The target is an OmpA/MotB protein from Marinobacter sp. ELB17, possibly a single domain of it. Its binding site combines helices, strands and loops, with both hydrophobic and charged side chains.

Target sequence: MLADALKSFPDHLISIQGHSDSRSIAPALQSLYPTNWELSASRAASAVRVLREAGIDPSRMQAVGFADARPLVKEIDTVSRRKNRRIEVLLYPSQFKIKAYRPGGREPAR

The binder is a 114-residue nanobody with three binding loops, CDR1 to CDR3. Numbering runs sequentially along each chain, without an antibody scheme.

Starting sequence: QVQLQESGGGLVQAGGSLRLSCAASGSNIKFAEVGWYRQAPGKQREFVAISVDGRTAYAGSVKGRFTISRDNAKNTVYLQMNSLEPEDTAVYYCNVFFIFSEYWGQGTQVTVSA

The two are predicted to dock like this:
Amino acid sequence: MLADALKSFPDHLISIQGHSDSRSIAPALQSLYPTNWELSASRAASAVRVLREAGIDPSRMQAVGFADARPLVKEIDTVSRRKNRRIEVLLYPSQFKIKAYRPGGREPAR
Amino acid sequence: QVQLQESGGGLVQAGGSLRLSCAASGSNIKFAEVGWYRQAPGKQREFVAISVDGRTAYAGSVKGRFTISRDNAKNTVYLQMNSLEPEDTAVYYCNVFFIFSEYWGQGTQVTVSA
Repeated sequence: MLADALKSFPDHLISIQGHSDSRSIAPALQSLYPTNWELSASRAASAVRVLREAGIDPSRMQAVGFADARPLVKEIDTVSRRKNRRIEVLLYPSQFKIKAYRPGGREPAR
Repeated sequence: QVQLQESGGGLVQAGGSLRLSCAASGSNIKFAEVGWYRQAPGKQREFVAISVDGRTAYAGSVKGRFTISRDNAKNTVYLQMNSLEPEDTAVYYCNVFFIFSEYWGQGTQVTVSA
């Protein structure tokens, strides 16, 4: 099970990354998801909630949405659009933390 | 394996009501985005209703007449359809977006006669 595998790497950070296809959000859905950014981020967040309920430490996780900005394949049919509608799980050691950008401010503490 | 089974379709006179059910197996729908779509003959599949995280949204053509609901203990999604019109005639599909994949039911026919 994915959660059991993630528990085997307790020193790794987990990025749950949501992706949509290129179709616009139907007007009726825009009250929930104004754009594919909200859609993809919300689906990533739902996956985080499932993993937390399965026992993954929430401090290891982040939910990220990419909308349709990072397609896996060119969209030519239903199959290709389904491939782009996906959640990716990236696992990386915590010693490779990403340095935060702070406009006009000091560098963040390590 | 996740499976979705719709039921509750049928023939009904205009102004009538039906309740569709979608029983999910192989996965818990607690955090899932669940919805209903429909496809009339010769038309593309269109959005009807969605439920996620305690919130709902509806296509304009069904708002006020249709209600999506769920029973997480029974792992089941419902669509209550009231004040049915002939234009509501279609195959209705249950849709669930669970963690890593999107799933669809086989569809259930709803026919509304004048």

Every structure and binding outcome here is a computer prediction, with nothing measured. Each step is compared with the reference, the best design so far, and only replacements that improve on it are carried forward.

What does F31Q do in the binder's CDR1?

Result: Computed binding is about unchanged. Phe31 lies against the target's Arg49, Val50 and Glu53. Glutamine keeps the Val50 contact and hydrogen-bonds to Glu53, perhaps offsetting the loss of the ring and of binder Lys30's salt bridge to Glu53.

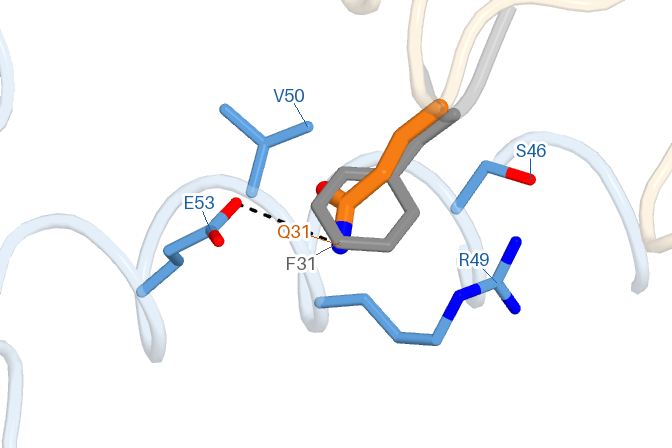
F31Q beside target Arg49, Val50 and Glu53, with the old side chain gray, the new one orange and the target's residues blue. These views use one predicted model apiece and draw its polar contacts as dashes; the description keeps to bonds found in a majority of the models.

How does F97W fare in CDR3?

Result: Computed binding goes up, and this becomes the reference. Phe97 rests against the target's Arg43, while tryptophan also reaches Arg85. A broader aromatic face probably suits the flat, charged ends of these arginines.

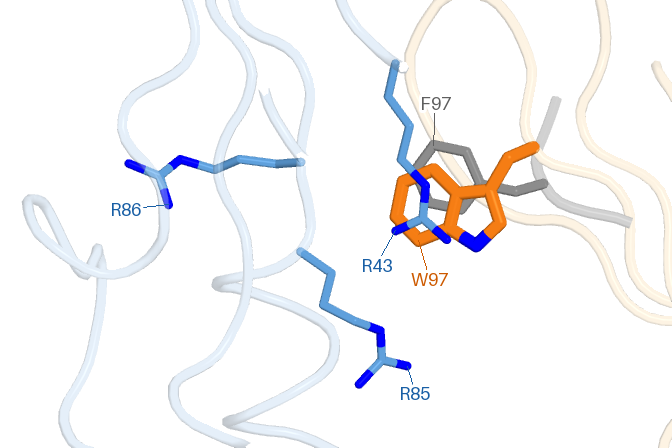
F97W with target Arg43, Arg85 and Arg86.

What follows from E33L in CDR1?

Result: Computed binding goes down sharply. Glu33 forms a salt bridge with the target's Arg43 and a hydrogen bond with its Tyr33. Leucine can make neither, a likely reason the variant cannot be placed reliably on the target.

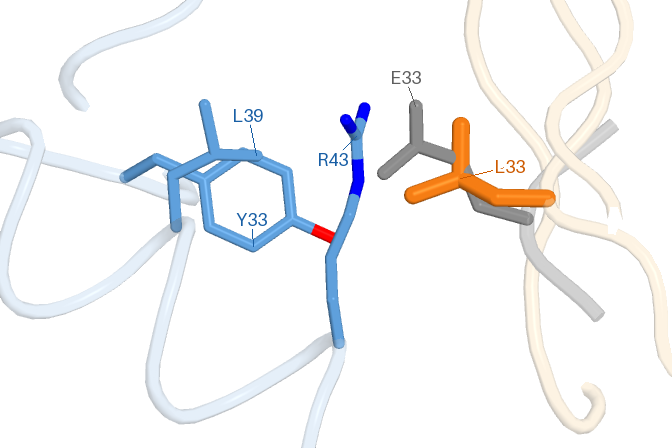
E33L with target Tyr33, Leu39 and Arg43.

What is the effect of I99N in CDR3?

Result: Computed binding holds about level. Ile99 sits against the target's Val50, whereas asparagine only grazes Ala47, Val50 and Ile87. Binder Arg45 also moves near the like-charged target Arg82. Isoleucine's packing apparently contributes little.

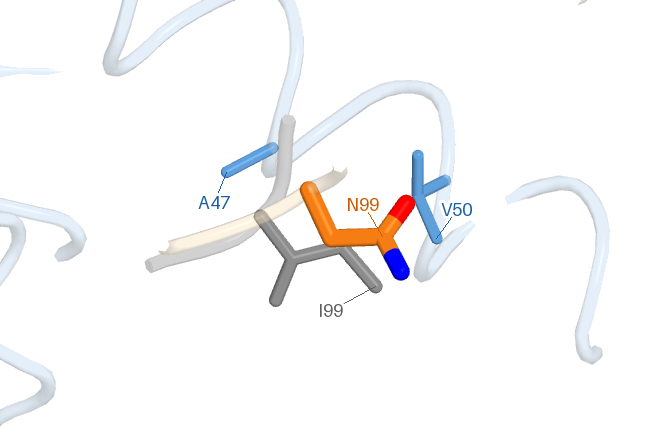
I99N with target Ala47 and Val50.

What happens with V52D in CDR2?

Result: There is little change in computed binding. Val52 just brushes the target's Leu32 and Tyr33. Aspartate leans on that tyrosine and hydrogen-bonds to it, but binder Glu33 loses its own hydrogen bond there, so the exchange may cancel out.

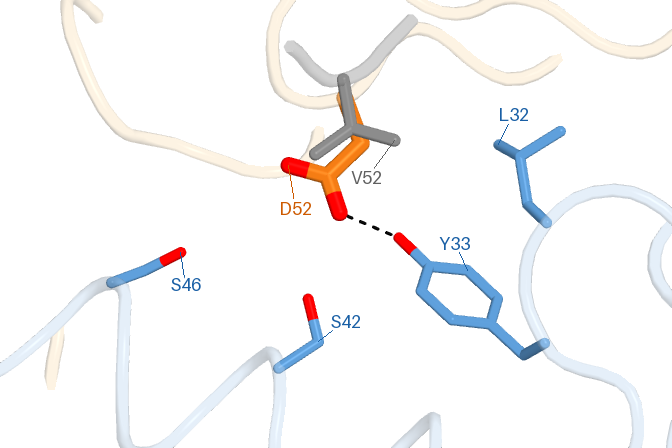
V52D with target Leu32, Tyr33, Ser42 and Ser46.

Where does I50R, in CDR2, lead?

Result: Computed binding goes up substantially, giving a new reference. Ile50 contacts the target's Leu29, and arginine's long chain covers Leu32 as well. Binder Glu33 now packs against target Arg43, and binder Val52 against Leu32 and Tyr33. This closer fit seems to outweigh having a positive charge near Arg43.

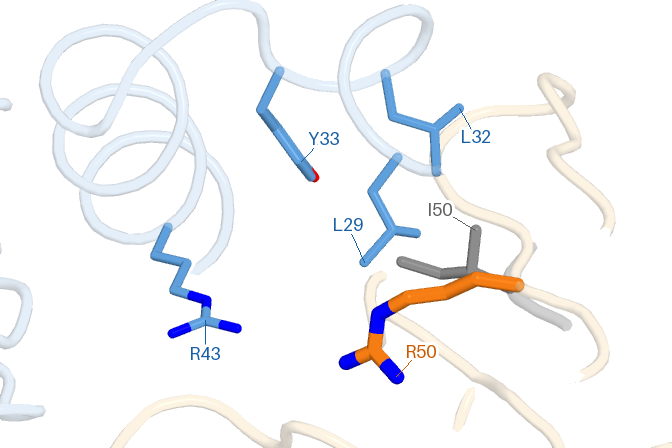
I50R with target Leu29, Leu32, Tyr33 and Arg43.

How does the design respond to K30E in CDR1?

Result: Computed binding goes down. Lys30 lies against the target's Glu53 in a salt bridge, while glutamate finds no lasting partner, and binder Val52 leaves target Leu32. Since the bridge disappears harmlessly in the F31Q step, repulsion from Glu53 may be the greater problem.

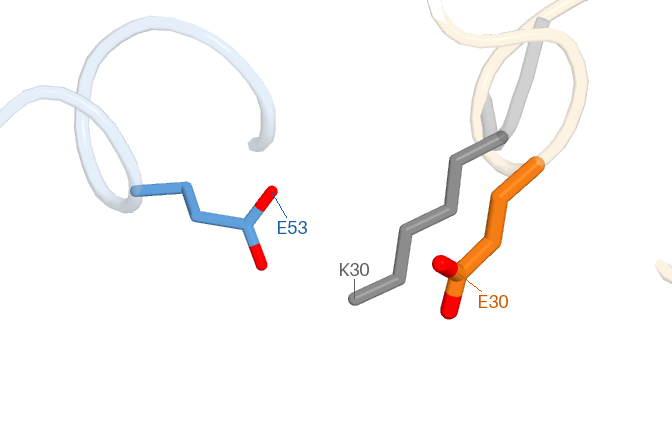
K30E with target Glu53.

What do F31V + R50Y, in CDR1 and CDR2, do together?

Result: Computed binding stays much the same. Val31 gives up phenylalanine's contacts, and binder Lys30 and Val52 part from target Glu53 and Leu32, respectively. Tyr50 still covers the target's Leu29 and Leu32 and hydrogen-bonds to Arg43 in place of a like-charge encounter, while binder Trp97 gains target Ile87. Gains may balance losses, but the two replacements cannot be judged separately.

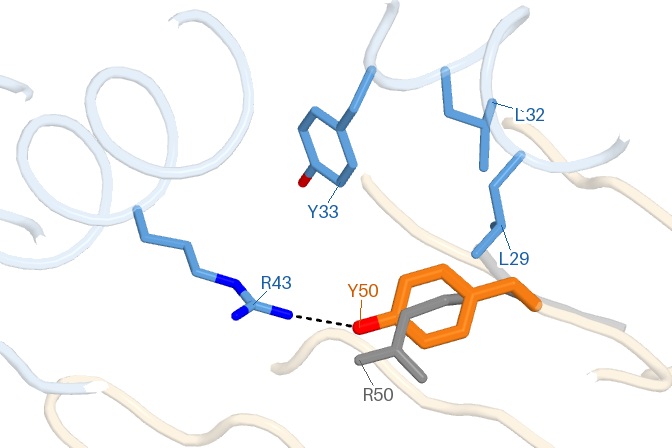
R50Y with target Leu29, Leu32, Tyr33 and Arg43.

What comes of Y58L in CDR2?

Result: Computed binding hardly moves. Tyrosine and leucine both merely skim the target's Ala28, suggesting a position at the fringe of the interface.

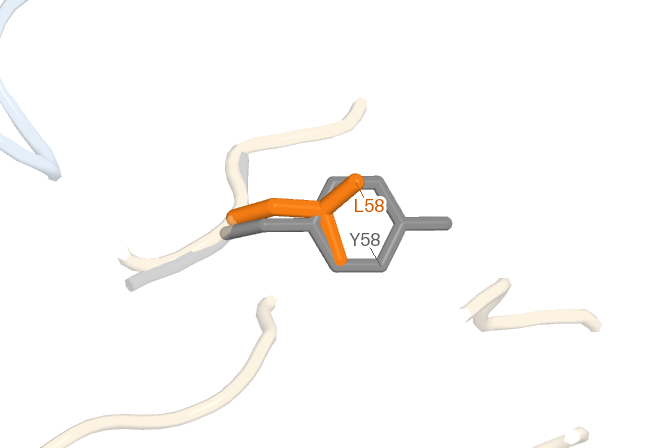
Y58L, with no target residue near enough to draw.

How does F100V in CDR3 compare?

Result: Computed binding goes down. Phe100 spans a hydrophobic patch formed by the target's Leu2, Ile87 and Val89. Valine reaches only Ile87 and is probably too small to cover the patch. Binder Lys30 also loses target Glu53, and binder Val52 loses Leu32.

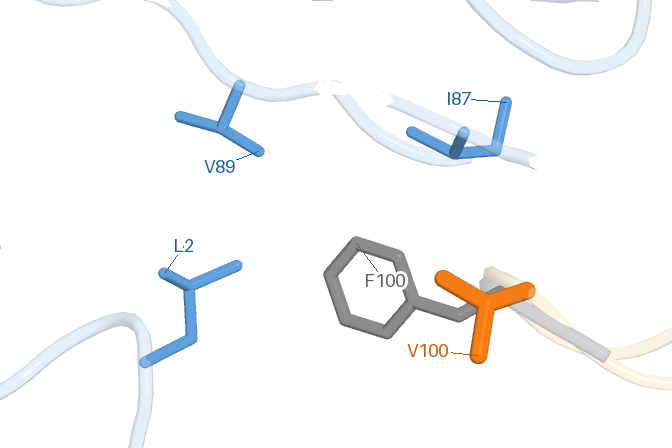
F100V with target Leu2, Ile87 and Val89.

What does E33Q do in CDR1?

Result: Down goes computed binding. Glutamine keeps glutamate's packing against the target's Tyr33 and Arg43 and hydrogen-bonds to Tyr33, Ser42 and Ser46, but lacks the Arg43 salt bridge. Binder Arg50 gains contact with that tyrosine, while Val52's packing and Arg55's backbone hydrogen bond to target Leu32 vanish. Neutral hydrogen bonds appear a poor substitute for the charge.

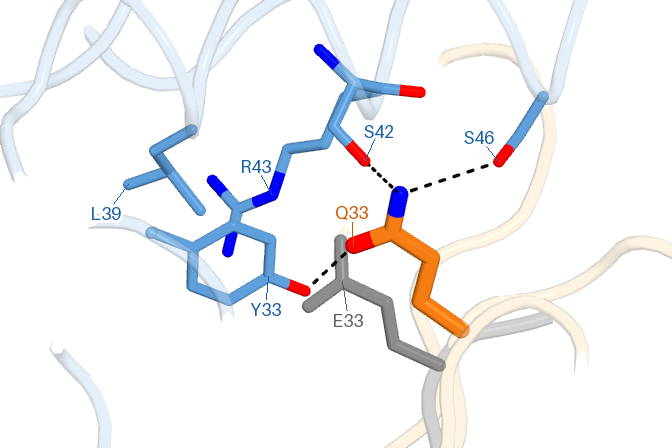
E33Q with target Tyr33, Ser42, Arg43 and Ser46.

What about F98Y in CDR3?

Result: Computed binding goes up, so the reference takes on Tyr98. Phe98 has no persistent target contact, and tyrosine only brushes the target's Val50. Meanwhile binder Lys30 loses target Glu53, and binder Val52 loses Leu32. The contacts do not explain this gain.

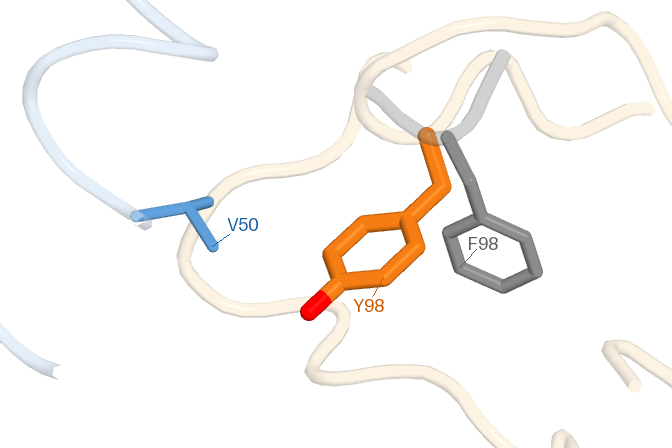
F98Y with target Val50.

How does F31L in CDR1 turn out?

Result: Computed binding goes down. Leucine keeps phenylalanine's contacts with the target's Val50 and Glu53 but misses Arg49. That alone is an incomplete explanation, since glutamine and valine also miss Arg49 without a net cost, although in earlier designs and, for valine, alongside another replacement.

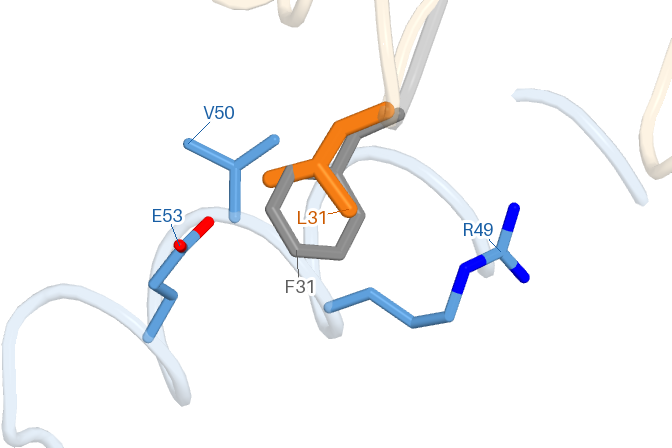
F31L with target Arg49, Val50 and Glu53.

What is the joint effect of D53N + I99Y, in CDR2 and CDR3?

Result: Computed binding goes up, and both replacements enter the reference. Asn53 trades aspartate's salt bridge with the target's Arg49 for faint contact with Ser42 and Arg49. Tyr99 extends isoleucine's coverage of target Ala47 and Val50 to Leu51, and binder Phe100 gains Ala47. Wider hydrophobic coverage is a plausible cause, but neither replacement is tested alone.

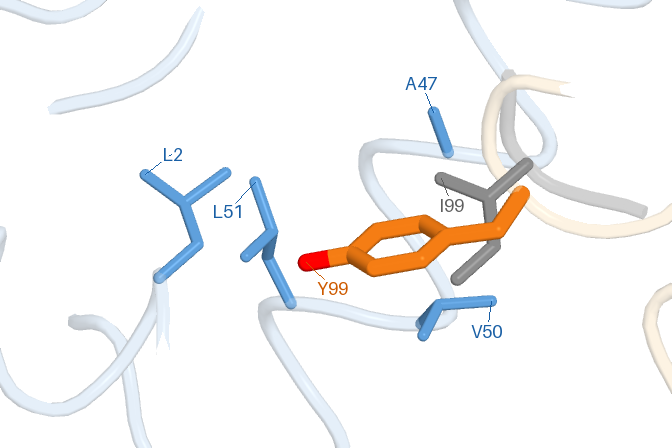
I99Y with target Leu2, Ala47, Val50 and Leu51.

What happens with E33M in CDR1?

Result: Computed binding goes down steeply, and no dependable binding arrangement emerges. Methionine is long and flexible but cannot reproduce glutamate's hydrogen bond to target Tyr33 or salt bridge to Arg43. Together with leucine and glutamine, it points to a need for negative charge here.

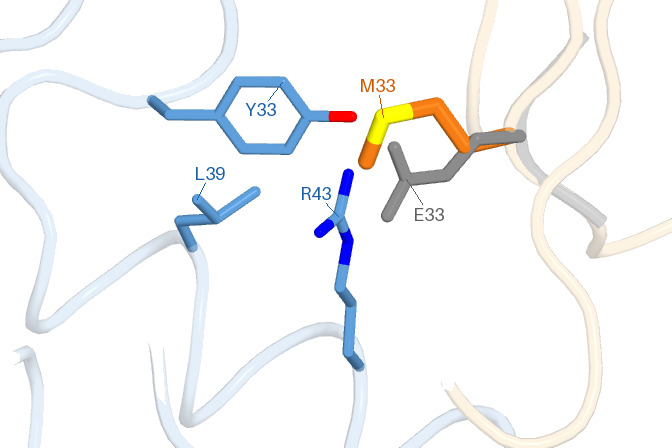
E33M laid onto the earlier design's pose, with target Tyr33, Leu39 and Arg43.

What does W97D in CDR3 bring?

Result: Computed binding goes down by a wide margin. Aspartate swaps tryptophan's packing against the target's Arg43 for a salt bridge. Binder Glu33 loses its packing with Arg43, Tyr98 leaves target Val50, and Tyr99 shifts from Leu51 toward Arg43 and Ser46, though binder Val52 regains Leu32. The large ring probably supports the interface in a way that charge cannot.

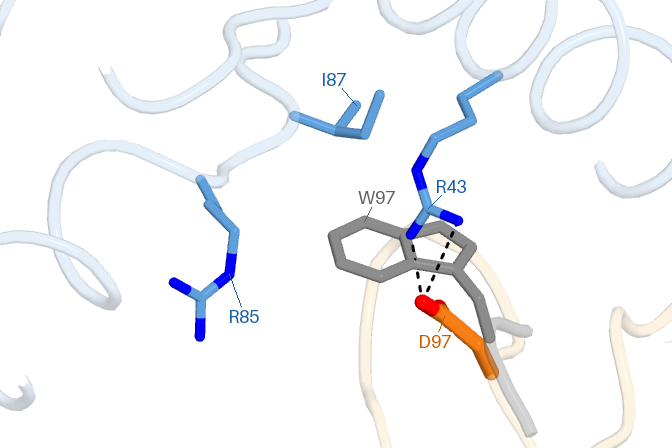
W97D with target Arg43, Arg85 and Ile87.

How does V52I fare in CDR2?

Result: Computed binding remains about where it is. Valine and isoleucine both rest against the target's Tyr33, and the extra carbon finds no new partner.

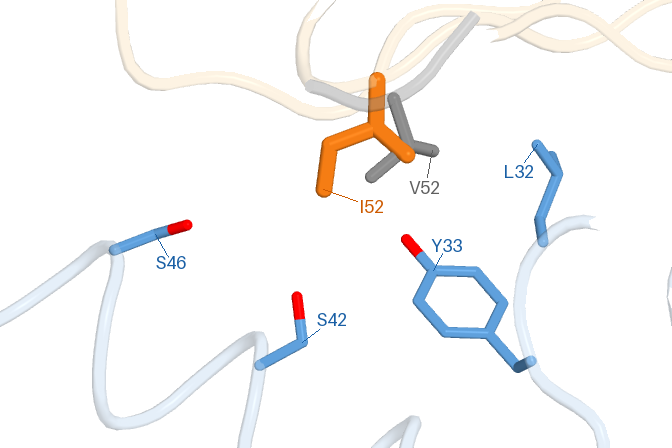
V52I with target Leu32, Tyr33, Ser42 and Ser46.

The best design overall carries I50R + D53N + F97W + F98Y + I99Y. Its computed binding is far above that of the start, and its interface is predicted with confidence.

Final sequence: QVQLQESGGGLVQAGGSLRLSCAASGSNIKFAEVGWYRQAPGKQREFVARSVNGRTAYAGSVKGRFTISRDNAKNTVYLQMNSLEPEDTAVYYCNVWYYFSEYWGQGTQVTVSA

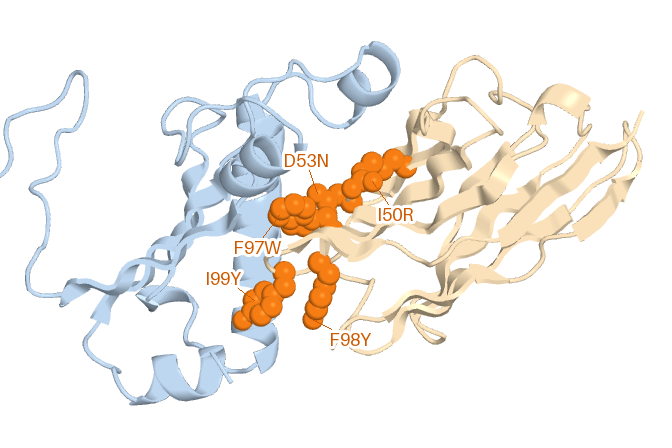
The final complex, with the target pale blue, the binder pale orange and the side chains that differ from the start as orange spheres.

The predictions favor a binder that meets the target's Arg43 with both a negative charge, Glu33, and a broad aromatic ring, Trp97. They favor a long side chain at binder position 50 over target Leu29 and Leu32: arginine serves, and tyrosine may too. In CDR3, they favor Phe100 across the target's Leu2, Ile87 and Val89, tyrosine at 98, and Tyr99 along Ala47, Val50 and Leu51, the last supported only together with Asn53.

Phe31 is worth keeping against target Arg49, Val50 and Glu53, although glutamine is tolerated in the starting design. The binder's Phe47, Arg55 and Ala57 contact the target stretch from Ala28 to Leu32, and its Glu102 pairs with Arg85, but these positions are untested. Binder positions 52 and 58 accept the replacements tried.

The predictions argue against removing the charge at binder position 33, putting aspartate at 97, shrinking 100 to valine, using leucine at 31, or placing a negative charge at 30 near the target's Glu53.